Fitting a minibinder to ribosomal RNA large subunit methyltransferase H

How does a small helical protein hold a surface that is partly greasy and partly charged? This site on ribosomal RNA large subunit methyltransferase H, from Saprospiraceae, pairs a lysine-rich loop with a helix whose nonpolar side chains sit among acidic ones. A binder has to cover the nonpolar patch while leaving the charges beside it with water or a partner.

The target, possibly one domain of the protein: MEFQLWWTGKTAFKYLEDGIHDYKSRVGKMCRFTIHEFKGTKSIKNPELIMEMEENDMYKKLQKNDYVILLDEKGKKFTSQNFATEISRLQTLSNPRVTFVIGGAYGFSEKFKKNANYLLSFSDFTMSHQLIRLVFMEQLYRAFTIINNKPYHND

The starting binder, 86 residues long: SEEEEREDARRLAAAVRAGDRAGVRRRAEEYSPLHALAMLVAVAKDIDEALRLWPIVVRTAYEPSEGEQYRREKDSILRRIREALQ

A model of the two together, with the target as the first chain:
């Protein structure tokens, strides 16, 4: 099973880039994992148009049988243990890949949400889409340490 | 960055103007037709130039069914982009 993480636009801060790179390296030892960064648009200011362009670029890259999970504040919540169980379940799917998507500043359209397999949330707090990149990577690494019985997670 | 985005847009526009079909395909491959139009609008002399170049990008770099949807919606899309730039 291949896991992918998608977002739009460059990571704005070096400390986030370094943290993401570190966790990506660790996760990559435990599964096939790829990050794809879509090109943003700064010339357009309209939120609906920005969101549509981001989603259309993602639709162009999606394959028919991709299993798609969107990070959204109103998504399904997990404990670290239950998230590890969910990652294990996702690894058993017949789909060619599981793709996690972080929305831009304006989130996702209702149509894009309806086309996803489900929505995932890490917190009831609003977090920047930049910070969520690092939080996702840390939580994915933690899930794999639980699955593989590696020392990292403490209950 | 914004400058990297503008440079990508300039290279796409230059490839279109030069008739470089392979260059157009390569430079448009990660963008939807809508995003490609926004790129051209950002670097064209005016909106009318962007609309002259965009059908060439659509015909060159996208499947006919994908491009045809955006061609039919061209006037609506143009209006939305013009409003967004004001």
């Amino acid at each position: 099973m291949e896991f992918q993480l998608w977002w739009t636009g460059k990571t704005a801060f070096k400390y986030l880039e370094d943290g993401i790179h570190d966790y990506k390296s660790r996760v990559g030892k435990m599964c096939r994992f790829t990050i794809h960064e879509f090109k943003g648009t700064k010339s357009i200011k309209n939120p609906e148009l920005i969101m549509e362009m981001e989603e259309n670029d993602m639709y162009k890259k999606l394959q028919k049988n991709d299993y798609v999970i969107l990070l959204d504040e109103k998504g399904k919540k997990f404990t670290s243990q239950n998230f590890a169980t969910e990652i294990s379940r996702l690894q058993t799917l017949s789909n060619p890949r599981v793709t996690f998507v972080i929305g831009g500043a304006y989130g996702f359209s209702e149509k894009f949400k309806k086309n996803a397999n489900y929505l995932l949330s890490f917190s009831d707090f609003t977090m920047s889409h930049q910070l969520i990149r690092l939080v996702f990577m840390e939580q994915l690494y933690r899930a794999f340490t639980i699955i593989n019985n590696k020392p990292y997670h403490n209950d | 960055s914004e400058e990297e985005e503008r440079e990508d847009a300039r290279r796409l526009a230059a490839a279109v103007r030069a008739g470089d079909r392979a260059g157009v395909r390569r430079r448009a491959e990660e963008y939807s037709p809508l995003h490609a139009l926004a790129m051209l609008v950002a670097v064209a002399k005016d909106i009318d130039e962007a609309l002259r170049l965009w059908p060439i990008v659509v015909r060159t770099a996208y499947e006919p069914s994908e491009g045809e949807q955006y061609r039919r919606e061209k006037d609506s899309i143009l209006r939305r982009i013009r409003e967004a730039l004001q």

Every structure and change in binding here is computed, not measured. At the start, binder L34, H35 and A38 rest against target M53, binder S32 and H35 hydrogen-bond to target D57, and the binder's first helix runs along the loop. Each candidate is a set of binder edits made to the parent, the best design so far.

Where does a candidate with E5M, E29D and Y62F stand against the parent? Prediction: behind it. Binder E5 lies against target T41 and hydrogen-bonds to the backbone of K42, a bond methionine is poorly equipped to replace. The other edits sit near target K60. The candidate has no reliable modelled pose, so losing that bond is only a possible cause.

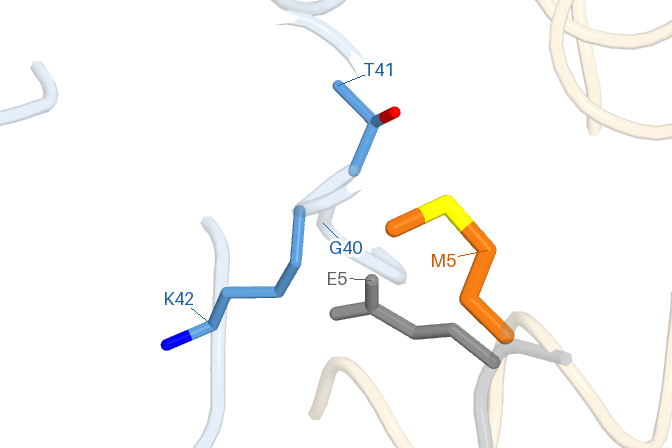
E5M overlaid on the parent's pose near target G40, T41 and K42, with the old side chain gray, the new one orange and the target blue. Only one of the repeated predictions is pictured each time, with dashes for its possible hydrogen bonds; the text follows the consensus of the predictions, so the two can differ.

Is a candidate with P33L and E49A the better binder? Prediction: no, it is worse. Neither binder residue holds a steady contact, and the candidate cannot be placed with confidence. Proline may help start the third helix, just before L34, but the contacts offer no explanation.

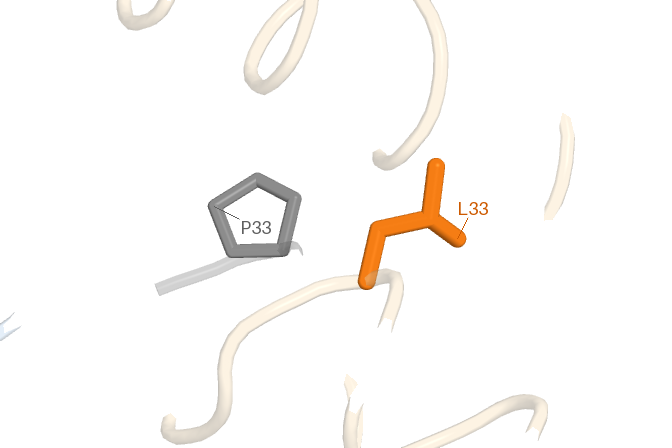
P33L overlaid on the parent's pose, with no target residue close enough to draw.

Are A28L and Y62F bad news for binding? Prediction: yes, binding suffers. Binder A28 grazes target K60, and Y62 rests against it. Leucine adds bulk and phenylalanine removes a hydroxyl, but with the pose uncertain, neither can be singled out.

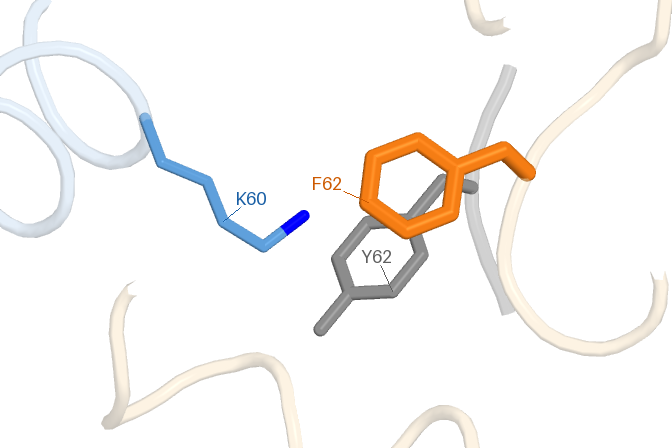
Y62F beside target K60, overlaid on the parent's pose.

Does a candidate with E5Y and A84E lose or gain affinity? Prediction: it loses affinity. A bulky ring replaces the glutamate that bonds to target K42's backbone, and a charge replaces a small alanine close to target I44 and L49. Either could fit poorly, and no dependable pose emerges.

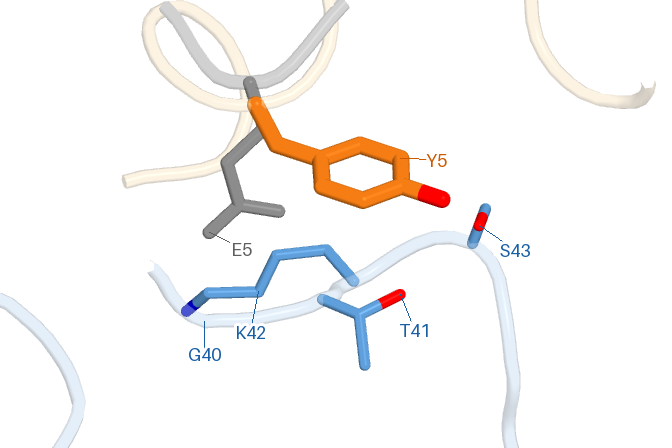
E5Y overlaid on the parent's pose beside target G40, T41, K42 and S43.

Would Y31F, W54F and Y62F tighten or loosen the grip? Prediction: tighten it, so this becomes the parent. Binder F31 and F62 keep their contacts with target K39 and K60 respectively, as aromatic rings can against a lysine's carbon chain, while position 54 stays out of contact. The backbone of F31 gains a hydrogen bond to target K60. Elsewhere, binder E30 pairs with target K39, A84 bonds backbone to backbone with target K45, and L85 meets target S43. The binder seems to settle differently, though no single edit earns the credit. Y62F has now appeared in both losing and winning company.

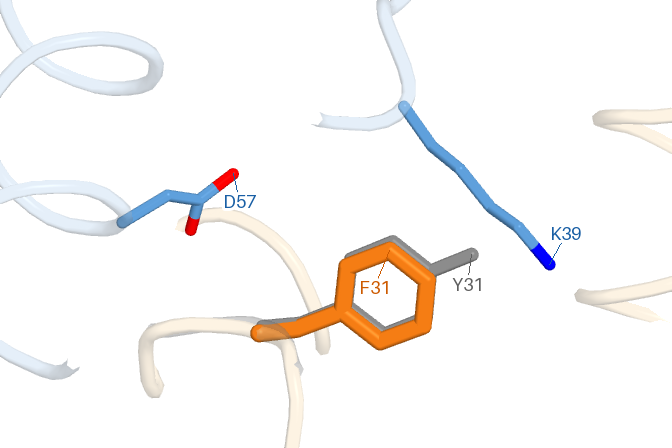
Y31F with target K39 and D57.

Would a candidate with P55E and G67L bind more weakly or more strongly? Prediction: more strongly, and both edits are kept. Neither position contacts the target steadily, but the hydrogen bond to target N56 passes from binder Y70 to Q69. Proline and glycine both tend to unsettle helices, so replacing them may steady the fold.

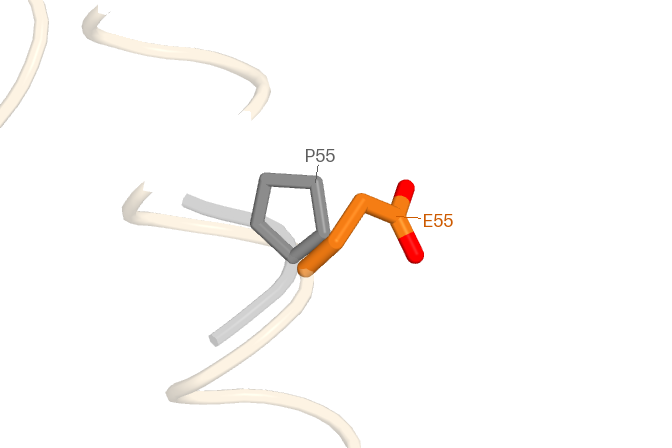
P55E, with no target residue within drawing range.

Where do F62Y, I77V and L85A leave the design? Prediction: far behind the parent. Binder L85 lies against target S43 and I44, which the shorter alanine hardly reaches. Position 62 only brushes target K60 with either ring, and position 77 makes no steady contact. Binder A38 picks up target I44, but F31 loses its backbone bond to target K60. Thinner cover over the loop is a plausible contributor.

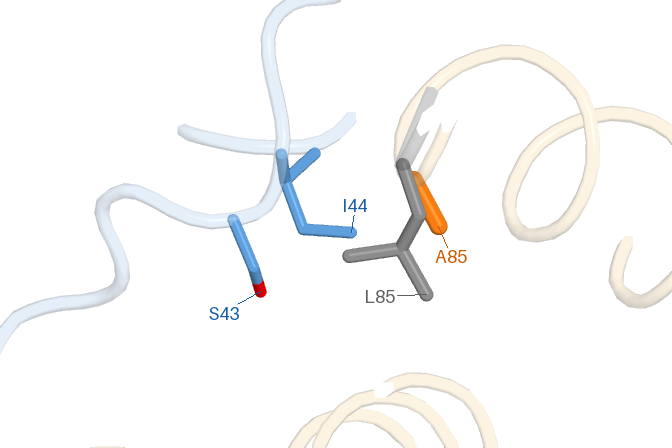
L85A beside target S43 and I44.

Do S1Y, E4Q and L34S make a better binder? Prediction: no, a far worse one, with no trustworthy pose. Binder S1 and E4 only skim target K42 and K10, whereas L34 nestles among target L49, E52 and M53. Small, polar serine cannot fill that space, making L34S the likeliest cause, although it is not tested alone.

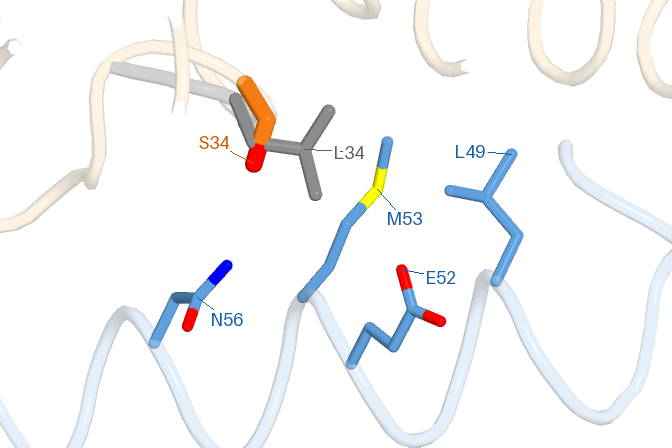
L34S with target L49, E52, M53 and N56.

Do R11A and I56S spell trouble for binding? Prediction: no, binding improves, and this is the new parent. Both binder positions lack steady contacts before and after. Yet binder E5 gains a hydrogen bond to target S43's backbone, and H35 now leans on target K39. The effect appears to be indirect.

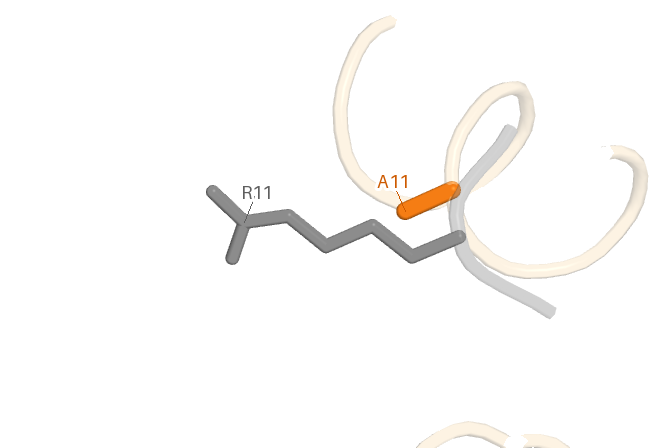
R11A, with no target residue near enough to show.

Is affinity lost or gained with E4Q and S32E? Prediction: much is lost, and the pose becomes uncertain. In this parent, binder E4 forms a salt bridge with target K10, which neutral glutamine cannot retain. Binder S32 sits against target N56 and bonds to D57 through both backbone and side chain. Glutamate would probably crowd that spot and face a like charge.

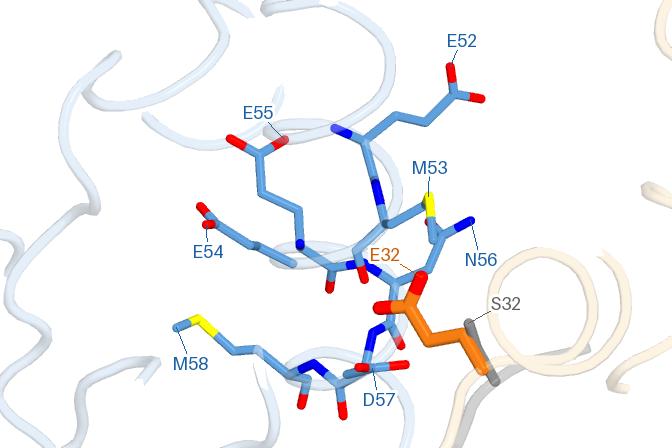
S32E overlaid on the parent's pose along target E52 to M58, including N56 and D57.

Would E2D and S32M tighten or loosen the hold? Prediction: loosen it greatly, with no confident placement. Aspartate shortens binder E2, which rests on target K42 and S43. Methionine brings no charge to position 32, so repulsion cannot explain both candidates edited there. Both replacements outgrow serine and lack its hydroxyl, suggesting that size and hydrogen bonding matter, though each comes with another edit.

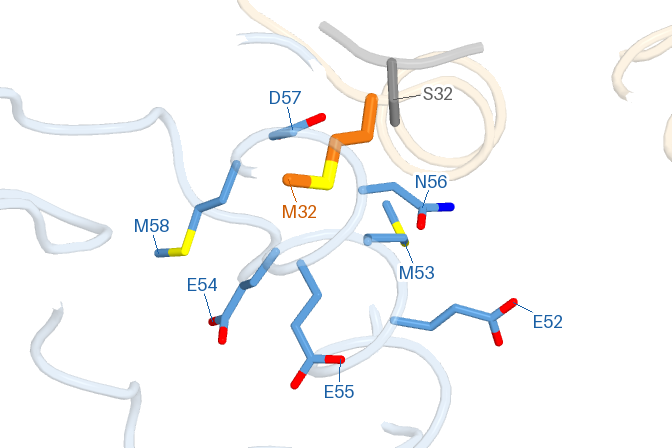
S32M overlaid on the parent's pose along target E52 to M58, including N56 and D57.

Do E2N and A28D give weaker or stronger binding? Prediction: far weaker, again without a reliable pose. Like aspartate, asparagine shortens binder position 2 and may fall short of target K42 and S43. Aspartate at binder 28 might seem to suit nearby target K60, but it is also a poorer helix former than alanine. The two effects cannot be separated.

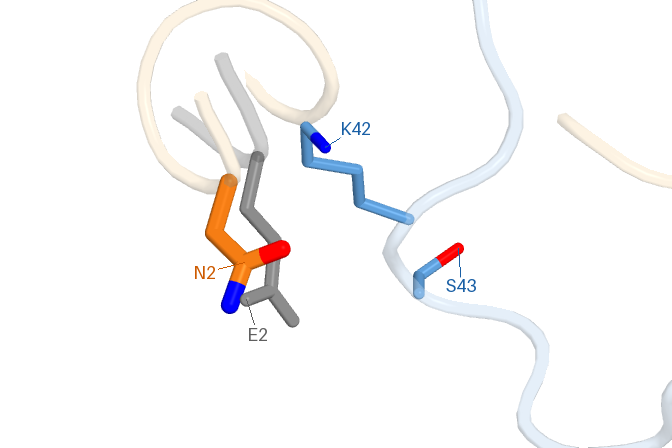
E2N overlaid on the parent's pose near target K42 and S43.

How does a candidate with E30G, F31N and R80E rank against the parent? Prediction: far behind. Binder E30 and F31 both lie against target K39, and these edits strip away much of that surface. Binder R80 forms a salt bridge with target E52, so reversing its charge would turn attraction into repulsion. Any of these could contribute, and the model finds no convincing pose.

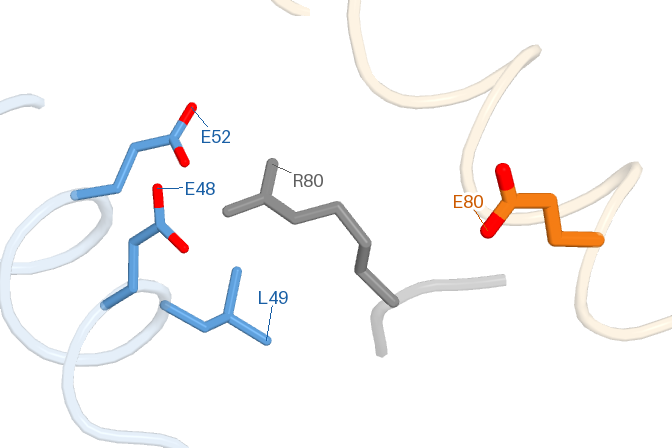
R80E overlaid on the parent's pose near target E48, L49 and E52.

Is a candidate with Q69R, I81F and L85R the better binder? Prediction: no, it is far worse. Binder Q69 hydrogen-bonds to target E52 and N56, while arginine loses those bonds and lands near the like charge of target K111. Binder R85 gives up leucine's contact with target S43 and I44. Binder F81 does reach target I44 and L49, and E29 and S32 add contacts, but these gains apparently cannot cover the losses.

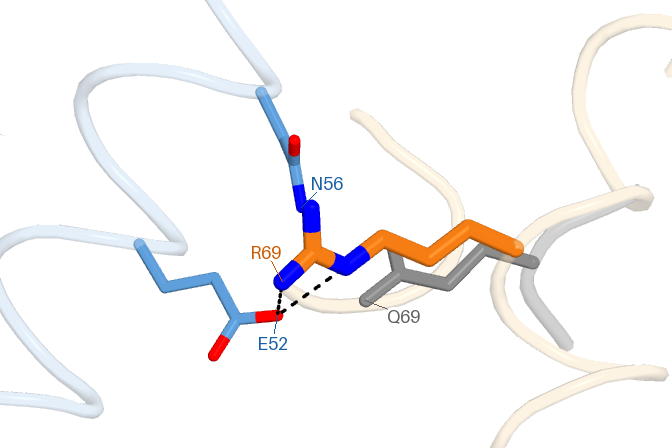
Q69R with target E52 and N56.

Are R10E, R27A and I77T bad news? Prediction: no, binding improves, and all are carried forward. None of these binder positions has a steady contact. Binder S32 settles closer against target D57, while E2 lets go of target S43 and Q69 of target N56. Less positive charge may suit a lysine-rich site, but the contacts do not explain the gain.

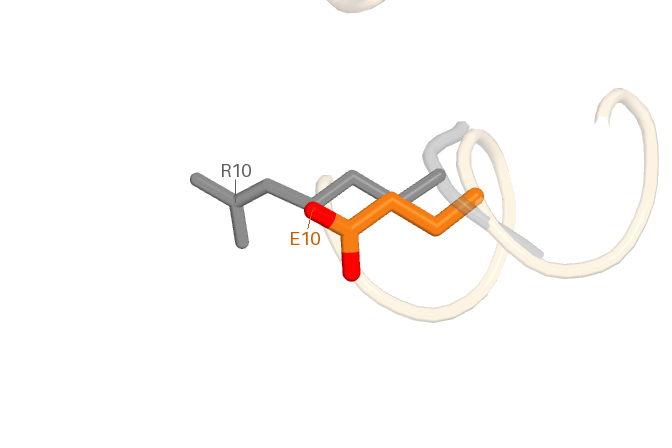
R10E, with no target residue close enough to draw.

Do A44G, P64R and R71K lose or gain affinity? Prediction: they lose a great deal. These binder positions also stay clear of the target. Binder D8 gains contact with target K39 as H35 loses it, and binder E73 comes close to the like charge of target E52. Glycine and the loss of proline may loosen the fold enough to shift the interface.

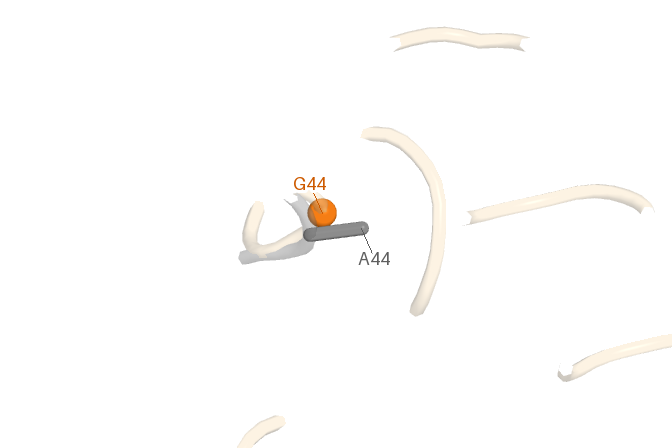
A44G, with no target residue within drawing range.

The best design carries R10E, R11A, R27A, Y31F, W54F, P55E, I56S, Y62F, G67L and I77T. It is predicted to bind far better than the start, with a confidently modelled interface.

Its sequence: SEEEEREDAEALAAAVRAGDRAGVRRAAEEFSPLHALAMLVAVAKDIDEALRLFESVVRTAFEPSELEQYRREKDSTLRRIREALQ

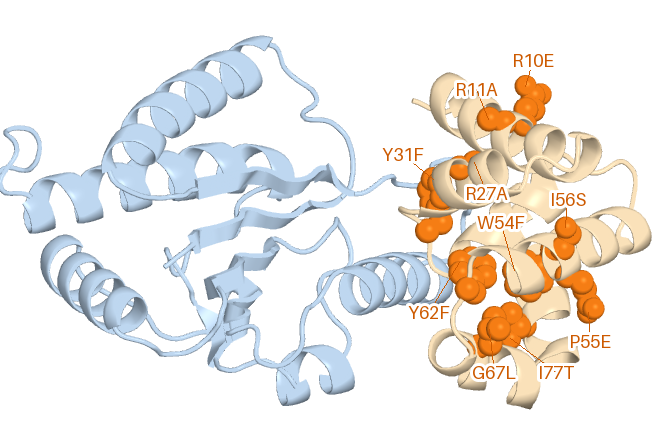
The whole final complex, with the target pale blue, the binder pale orange and side chains that differ from the start as orange spheres.

So what does this target want? The predictions favor nonpolar cover at the center, with binder L34 against target L49 and M53, and A38 beside it. They favor a small hydrogen-bonding S32, together with H35, at target D57. Along the loop, they favor glutamates at binder 2 and 5, an aromatic ring at 31 against target K39, a small A84 and a leucine at 85 over target I44. Around the rim, binder D8 pairs with target K39, E66 with target K60, and R80 and neutral Q69 with target E52, while binder E4 lies against target K10.

Since edits always come in groups, these preferences are inferences. The predictions argue against enlarging binder 32, shortening 2 or 34, shrinking or charging 85, reversing the charge at 80 and placing arginine at 69. Most retained edits lie away from the target, so the predictions also favor keeping these contact residues while tuning the helices that hold them in place.